Substitutions in a minibinder against a putative pyruvate, phosphate dikinase regulatory protein

The target was a putative pyruvate, phosphate dikinase regulatory protein from Actinomycetota.

Target sequence: MKDVVELHVVSDSTGETAARLSEAVERQFPDQRFELVRHPRITSVDDVQLSAARARGRRAVVLYTLVDPEFREAMRTLCKRYRLHYCDLLGHPIDAVARVSGLPARMEPGARPVLDSSYFKRMAAIEFAVRFDDGVAAHGLKNADIVLVGVSRSSKTPLSIYLGYLGYKTANVPIVSGIEPPAEIFELDPAKIVGLTIDAETLAEIRSERARGMRGSRRRYTDLEEIYEELEQAAAVHRRLGCAVIEVSNLAIEETARRIIRIVEERRLETRPARAAKK

Starting binder sequence: QEEKKEKRKELIELMFELEEIFMKILKILLKIMQEIKKIYKKVKKDDDEDDEELLEELTEALQILFPLFDFFFFAFLRLMREIEEELKENQ

Folding the sequences together gives this model.
């Protein structure tokens, strides 16, 4: 008897992330037929209960991306009670990495340096980058080690996170057509500001793929005339700032970060007493 | 040429999927860090065993979640390099 395996995707949002991940999982089992069952917009423990109940008694695996700890615990408890195979998508990739790497299946709490100063510095820098990227204004652009200035989708977010990994507090400032940039960036030391530019055709392609998930109203992102205008406005802002400019059309984050650090350090040395230039 | 263009579109779509994943994990990590900071101040001031147990549980969660974030973030970075290589081959 050839049975279909149901993949129940349970999410507190649209479920697109978990569904796409489950599709990748399906490709690892070409001889097995699967059916995707979506449970999006979980907003209560009752919603969790309903999703688990729909999987009960079926040849199913429950995959979930639930942020609320109460929802996650409820899902875990119900899956155990109903004898469902389940994956908290935060736990299973760790187990898979442990299996491939040969590391223990269970991590010992005292084996990792979690709270040292290097760790906190890195996480503070990443938190700084997320605040500026997530639209929550953190007052204090002056507290940034590096300020990135460029158009939307010019790789600022993953670049600023990577710079945070290297210990640099990085702020992203988008250039948006018709909107003045924050006055604070013109008060900063230009040595810490790096402009990002990208060729128009690459930007149009990236925005076109992003817009495929958006219905009916996406034309401004992909209009080449508007893209050229945005890039021209960004270039004008970069000239006003007197900052270095790097082209990021080739999506190489690690190398771009290294160049940014070099530029910022070299420009700081040009304006500082010689004792720091000993190295 | 159409096959290369379709492959590039698939890689860019996967890039956005990976970004969504690591950003969700990162936001969870940052929320846990925020709670640990609150509890850490309490434990340092007033020796509550229930708070110490919660601090240990949240710390263990971070030790699990950071490798997960790292995995998806660096998979994203590796995919960006693959897309760059595809662009170079078309030149």
């Amino acid at each position: 008897m050839k049975d279909v395996v149901e993949l129940h995707v349970v999410s507190d949002s649209t479920g697109e992330t978990a569904a796409r991940l489950s599709e990748a999982v399906e490709r690892q089992f070409p001889d097995q037929r699967f059916e995707l069952v979506r449970h999006p917009r979980i907003t209560s423990v009752d919603d969790v209960q309903l999703s688990a109940a729909r999987a009960r008694g079926r040849r199913a695996v429950v995959l979930y991306t639930l942020v609320d700890p109460e929802f996650r615990e409820a899902m875990r408890t119900l899956c155990k009670r109903y004898r469902l195979h389940y994956c908290d998508l935060l736990g299973h990739p760790i187990d898979a990495v442990a299996r491939v790497s040969g590391l223990p299946a269970r991590m010992e709490p005292g084996a990792r340096p979690v709270l040292d100063s290097s760790y906190f510095k890195r996480m503070a820098a990443i938190e700084f980058a997320v605040r500026f990227d997530d639209g929550v204004a953190a007052h204090g652009l002056k507290n940034a080690d590096i300020v990135l200035v460029g158009v939307s989708r010019s790789s600022k977010t993953p670049l600023s996170i990577y710079l945070g990994y290297l210990g640099y507090k990085t702020a992203n400032v988008p250039i948006v057509s018709g909107i003045e940039p924050p006055a604070e960036i013109f008060e900063l030391d230009p040595a810490k500001i790096v402009g990002l530019t990208i060729d128009a055709e690459t930007l149009a392609e990236i925005r076109s793929e992003r817009a495929r998930g958006m219905r009916g109203s996406r034309r401004r992102y992909t209009d080449l005339e508007e893209i050229y205008e945005e890039l021209e406005q960004a270039a004008a802002v970069h000239r006003r700032l007197g900052c270095a400019v790097i082209e990021v059309s080739n999506l190489a984050i690690e190398e771009t970060a290294r160049r940014i650090i070099r530029i910022v350090e070299e420009r700081r040395l040009e304006t500082r007493p010689a004792r720091a230039a000993k190295k | 040429q159409e096959e290369k263009k379709e492959k590039r579109k698939e890689l860019i779509e996967l890039m956005f999927e990976l970004e969504e994943i690591f950003m969700k994990i990162l936001k969870i990590l940052l929320k846990i860090m925020q709670e640990i900071k609150k509890i850490y101040k309490k434990v340092k001031k007033d020796d509550d065993e229930d708070d110490e147990e919660l601090l240990e549980e949240l710390t263990e969660a971070l030790q699990i979640l950071f490798p997960l974030f790292d995995f998806f973030f660096f998979a994203f970075l590796r995919l960006m390099r693959e897309i760059e290589e595809e662009l170079k081959e078309n030149q």

All structures and binding outcomes were computed predictions, not measurements.

Trial 1 changed the binder by E13->R. E13 had formed a salt bridge with target R212 while lying near the like-charged E209. What followed was a predicted enhancement of binding, and the variant became the parent sequence. In a shifted pose, R13 paired with target E209 and lay against both residues. Because one like-charge neighbor replaced another, the benefit may have come from the longer side chain's added packing.

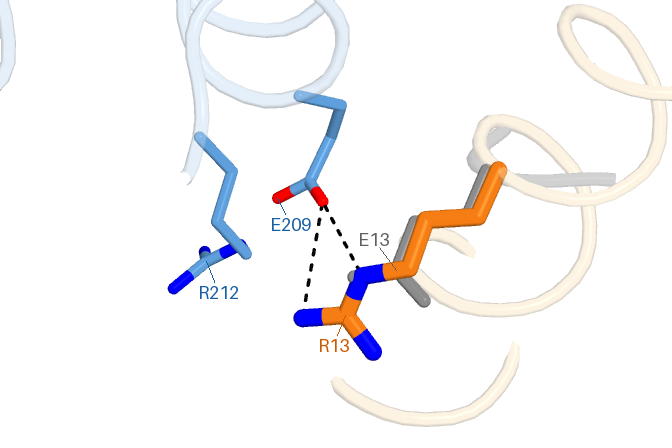
E13->R beside target E209 and R212, with the old side chain gray, the new one orange and target residues blue. Here and below, any dashes link polar atoms that lie close in one sampled model; the description keeps to bonds found in a majority of the models.

Trial 2 introduced Q34->E/R78->K. Binder Q34 had hydrogen-bonded to target E127, whereas R78 had no stable partner. The predicted outcome was no change in affinity, and the parent sequence was retained. Neither new residue held a target contact, suggesting that the hydrogen bond mattered little.

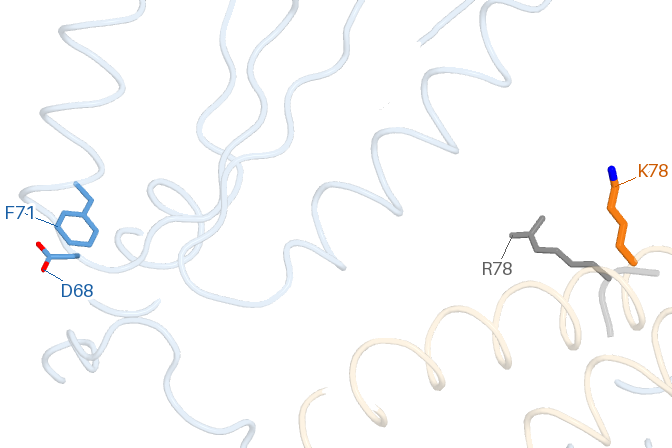
R78->K with target D68 and F71.

Trial 3 combined Y40->W/L62->F/Q63->L/F66->W. Binder Y40 had no lasting contact; in the second helix, L62 had touched target L115, Q63 had grazed R112, P113 and L115, and F66 had met P113, Y119 and M123. The computed comparison was positive for binding, and all four were carried forward. The pose moved, placing F62 against target Y119 and M123, L63 against P113, and W66 additionally against R122 and Y165; W40 remained unengaged. Fuller coverage of this largely hydrophobic patch probably helped, although no substitution was isolated.

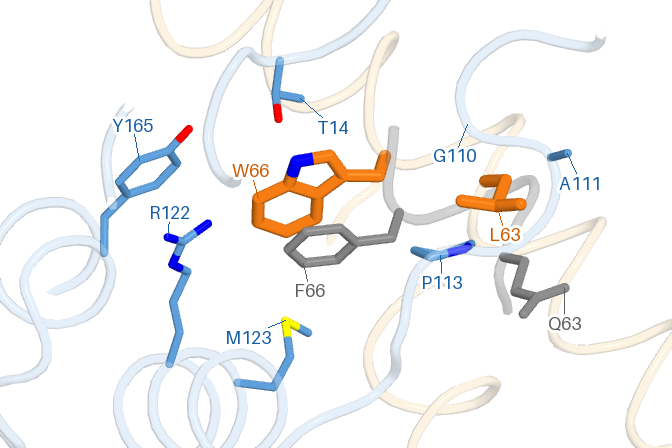
F66->W and Q63->L with target residues including P113, R122, M123 and Y165.

Trial 4 made L29->V, where the binder had only brushed target M123. No net effect on binding was predicted, and leucine was kept. Valine was equally peripheral, which may explain the tolerance despite a shifted pose.

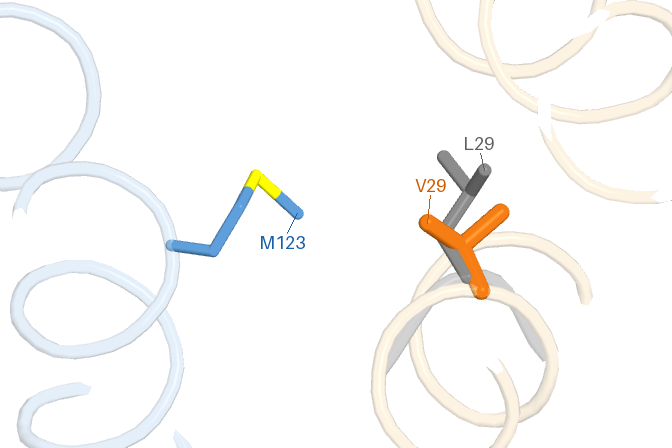
L29->V near target M123.

Trial 5 introduced Q34->R/E84->M. Binder Q34 by then lacked a stable partner, and E84 had only skimmed target S249, L251 and A252. The prediction was a gain of affinity, and both entered the parent sequence. As the pose adjusted, R34 formed a salt bridge with target E127, M84 settled against T202 and S249, and binder Q91 hydrogen-bonded to T202. Charge pairing, replacement of a poorly engaged acid by a flexible nonpolar residue, or both could have contributed.

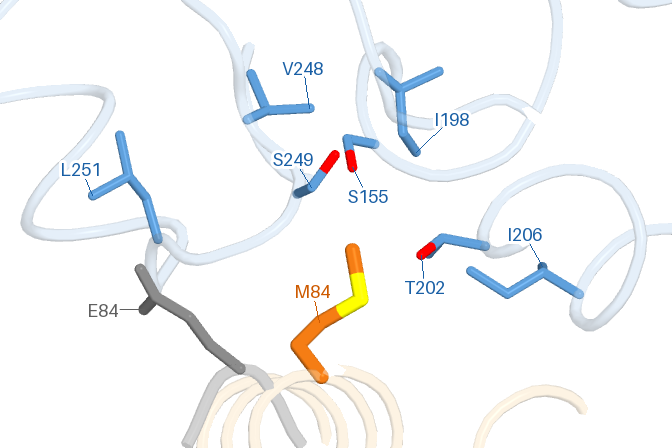
E84->M with target residues including T202, S249 and L251.

Trial 6 tested E20->D/P67->K at two binder positions without persistent contacts. Computed against the parent sequence, binding was flat, and neither was adopted. D20 gained a salt bridge to target R210 and K67 remained free, while binder D70 lost its bridge to target R41. These changes may have been minor or offsetting.

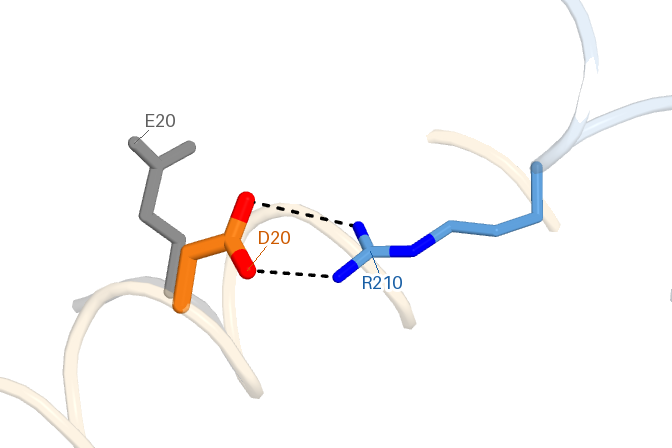
E20->D beside target R210.

Trial 7 changed the binder by K37->A/K88->R; the lysines had rested on target F120 and N250, respectively. No net effect followed for predicted binding, so the parent sequence stood. R88 preserved the N250 contact, while A37 no longer reached F120, suggesting that this contact was dispensable.

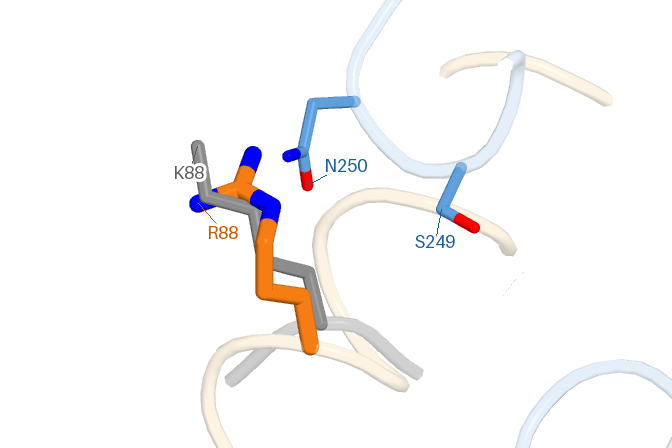
K88->R with target S249 and N250.

Trial 8 combined M33->L/W66->R/L77->M/Q91->N. Binder M33 had touched target F120 and M123, W66 had spanned P113, Y119, R122, M123 and Y165, L77 had met Y162, I253 and E254, and Q91 had hydrogen-bonded to D199 and T202. The predicted outcome was a large loss of affinity, and the set was discarded. Of those partners, L33 kept only M123, R66 only Y119 and N91 none, whereas M77 kept all. Exchanging a broad aromatic ring for a positive charge near target R122 was a plausible cause, though inseparable from the other substitutions.

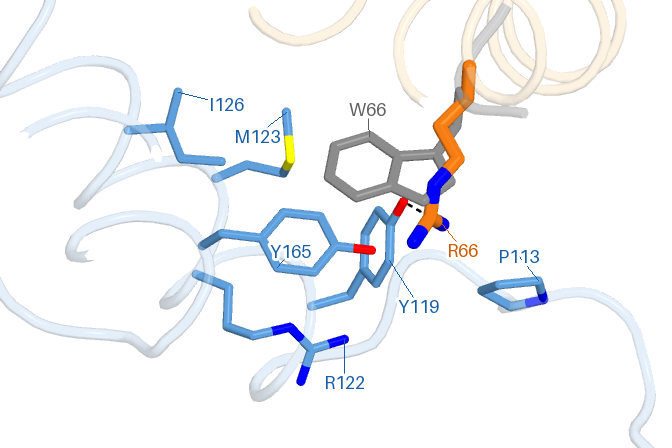
W66->R with target P113, Y119, R122, M123, I126 and Y165.

Trial 9 tested E3->A/F69->L/R81->Q/K88->R. Binder E3 had been unengaged, F69 had touched target Y165, R81 had contacted A252 and paired with E254, and K88 had met N250. The computed comparison was flat for binding, and none was kept. A3 stayed free, L69 only grazed Y165, and Q81 lacked the salt bridge, while R88 hydrogen-bonded to the backbone of target S249. This and other new contacts may have balanced the losses.

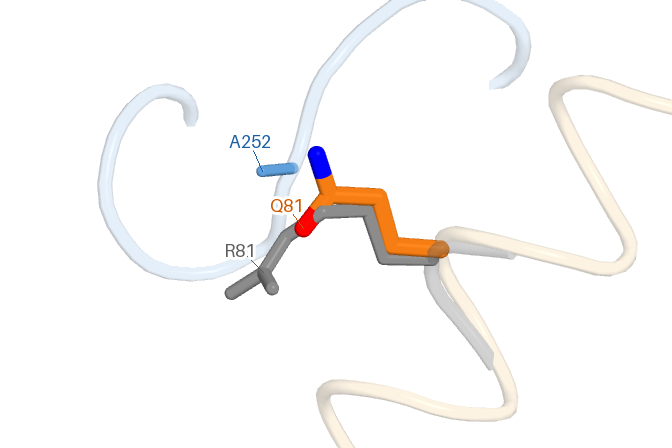
R81->Q beside target A252.

Trial 10 changed the binder by F73->M/R78->A. F73 had lain against target I161 and Y162, and R78 had no regular partner. Modelled binding showed no net change, leaving the parent sequence in place. M73 contacted target Y165 instead, suggesting that a flexible hydrophobic residue could find alternative packing.

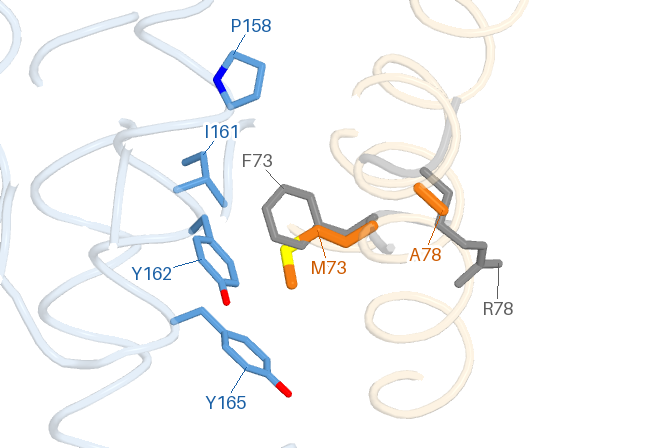
F73->M and R78->A with target P158, I161, Y162 and Y165.

Trial 11 introduced A61->E at a binder position lacking stable target contact. Affinity was predicted to be unchanged, and alanine was retained. The glutamate also found no partner, which probably explained the result.

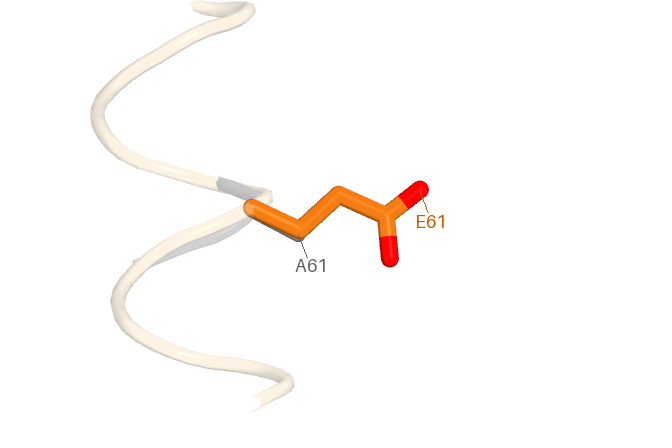
A61->E, with no target residue close enough to be drawn.

Trial 12 tested E19->W/R81->E. Binder E19 had brushed target T157, and R81 had touched A252 and paired with E254. Relative to the parent sequence, computed binding was level, and neither was adopted. W19 covered target T157, P158 and I161, while E81 kept only the A252 contact and binder R78 took over the bridge to E254. That handover or the added packing may have cushioned the charge reversal.

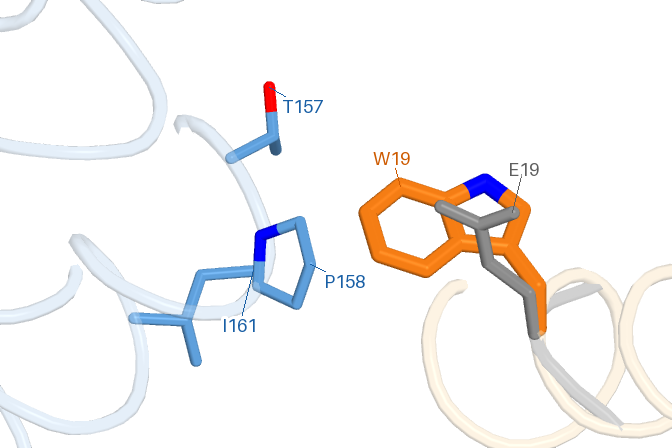
E19->W with target T157, P158 and I161.

Trial 13 made K37->W, replacing a binder lysine that had rested on target F120. No net effect on binding was predicted, and lysine stayed. Binder W37 and W40 both reached F120, but extra aromatic contact there apparently offered little overall.

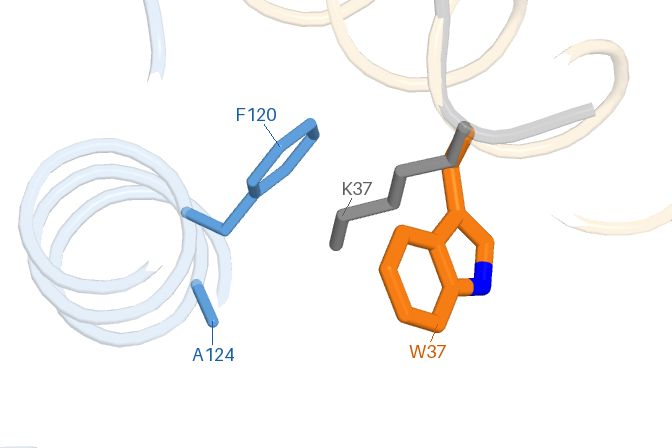
K37->W with target F120 and A124.

Trial 14 introduced F74->L/F76->W. Binder F74 had contacted target R41, Y162 and Y165, and F76 had contacted P158. A large loss of affinity was predicted, and the pair was rejected. L74 held no target contact, while W76 kept P158 and added I253. Lost aromatic packing on the tyrosines was a likely cause, although the extra bulk at position 76 could also have disturbed the fit.

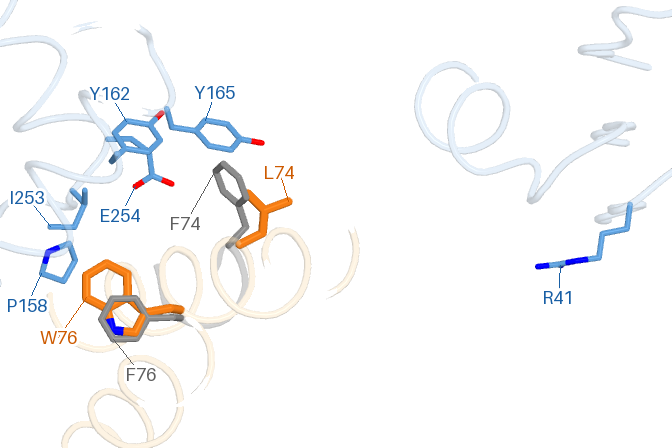
F74->L and F76->W with target R41, P158, Y162, Y165, I253 and E254.

Trial 15 combined K37->R/F73->M. Binder K37 had touched target F120, and F73 had touched I161 and Y162. The computed outcome was flat for binding, and the parent sequence remained. R37 kept F120 and added a salt bridge to target E127, while M73 again moved to Y165. The bridge may have added little because binder R34 already paired with E127.

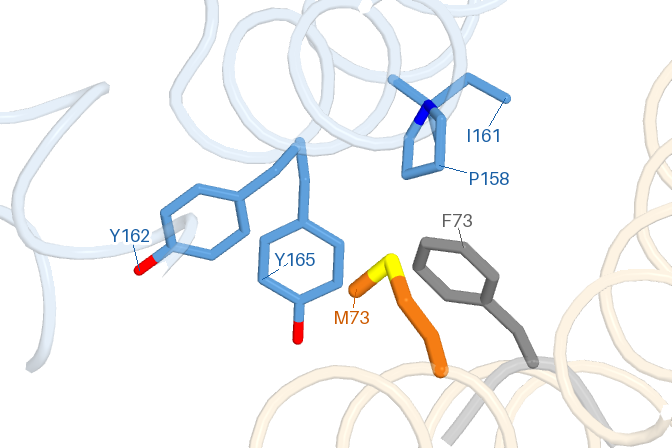
F73->M with target P158, I161, Y162 and Y165.

Trial 16 changed the binder by F16->W/F73->W. F16 had lain against target I206, E209 and R210, and F73 against I161 and Y162. What followed was a predicted impairment of binding, and neither was kept. W16 hydrogen-bonded to the I206 backbone but left E209; W73 added target P158, while neighboring binder F74 lost R41 and Y162. The larger rings may have disrupted existing packing, but their effects were not separated.

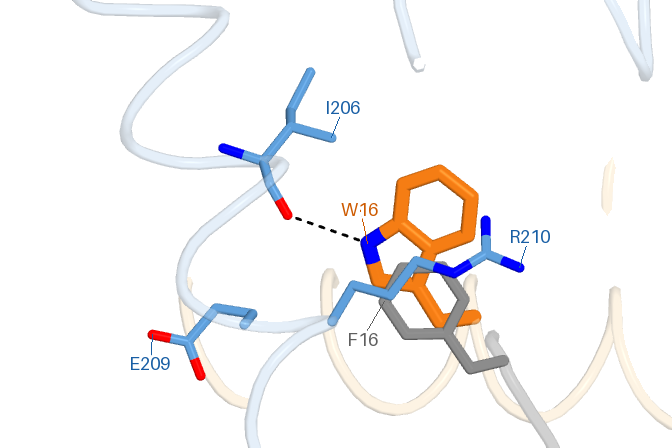
F16->W with target I206, E209 and R210.

The best design, from trial 5, carried E13->R/Q34->R/Y40->W/L62->F/Q63->L/F66->W/E84->M and was predicted to bind far better than the starting binder.

Final binder sequence: QEEKKEKRKELIRLMFELEEIFMKILKILLKIMREIKKIWKKVKKDDDEDDEELLEELTEAFLILWPLFDFFFFAFLRLMREIMEELKENQ

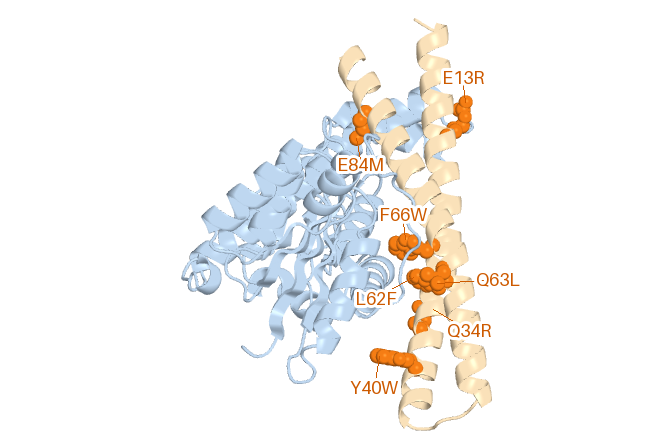
The final complex, with the target pale blue, the binder pale orange and side chains differing from the start as orange spheres.

Overall, the predictions favored a broad hydrophobic face on the binder's second helix: aromatic F62 and W66 over target Y119 and M123, aliphatic L63 on P113, aromatic F74 against Y162 and Y165, and flexible M84 beside T202 and S249. Nonpolar binder residues F16, L26, L30, M33, L77 and M80 extended the modelled interface, though none was tested alone. Favored designs also placed arginines at binder positions 13 and 34, opposite the acidic target residues E209 and E127.

The predictions most strongly disfavored combinations that removed the aromatic ring at binder position 66 or 74, and also disfavored enlarging positions 16 and 73 together, although 73 tolerated methionine. Substitutions at positions 29, 37, 61, 78, 81 and 88 occurred without predicted benefit, and an added salt bridge or aromatic contact was not always enough to improve a design.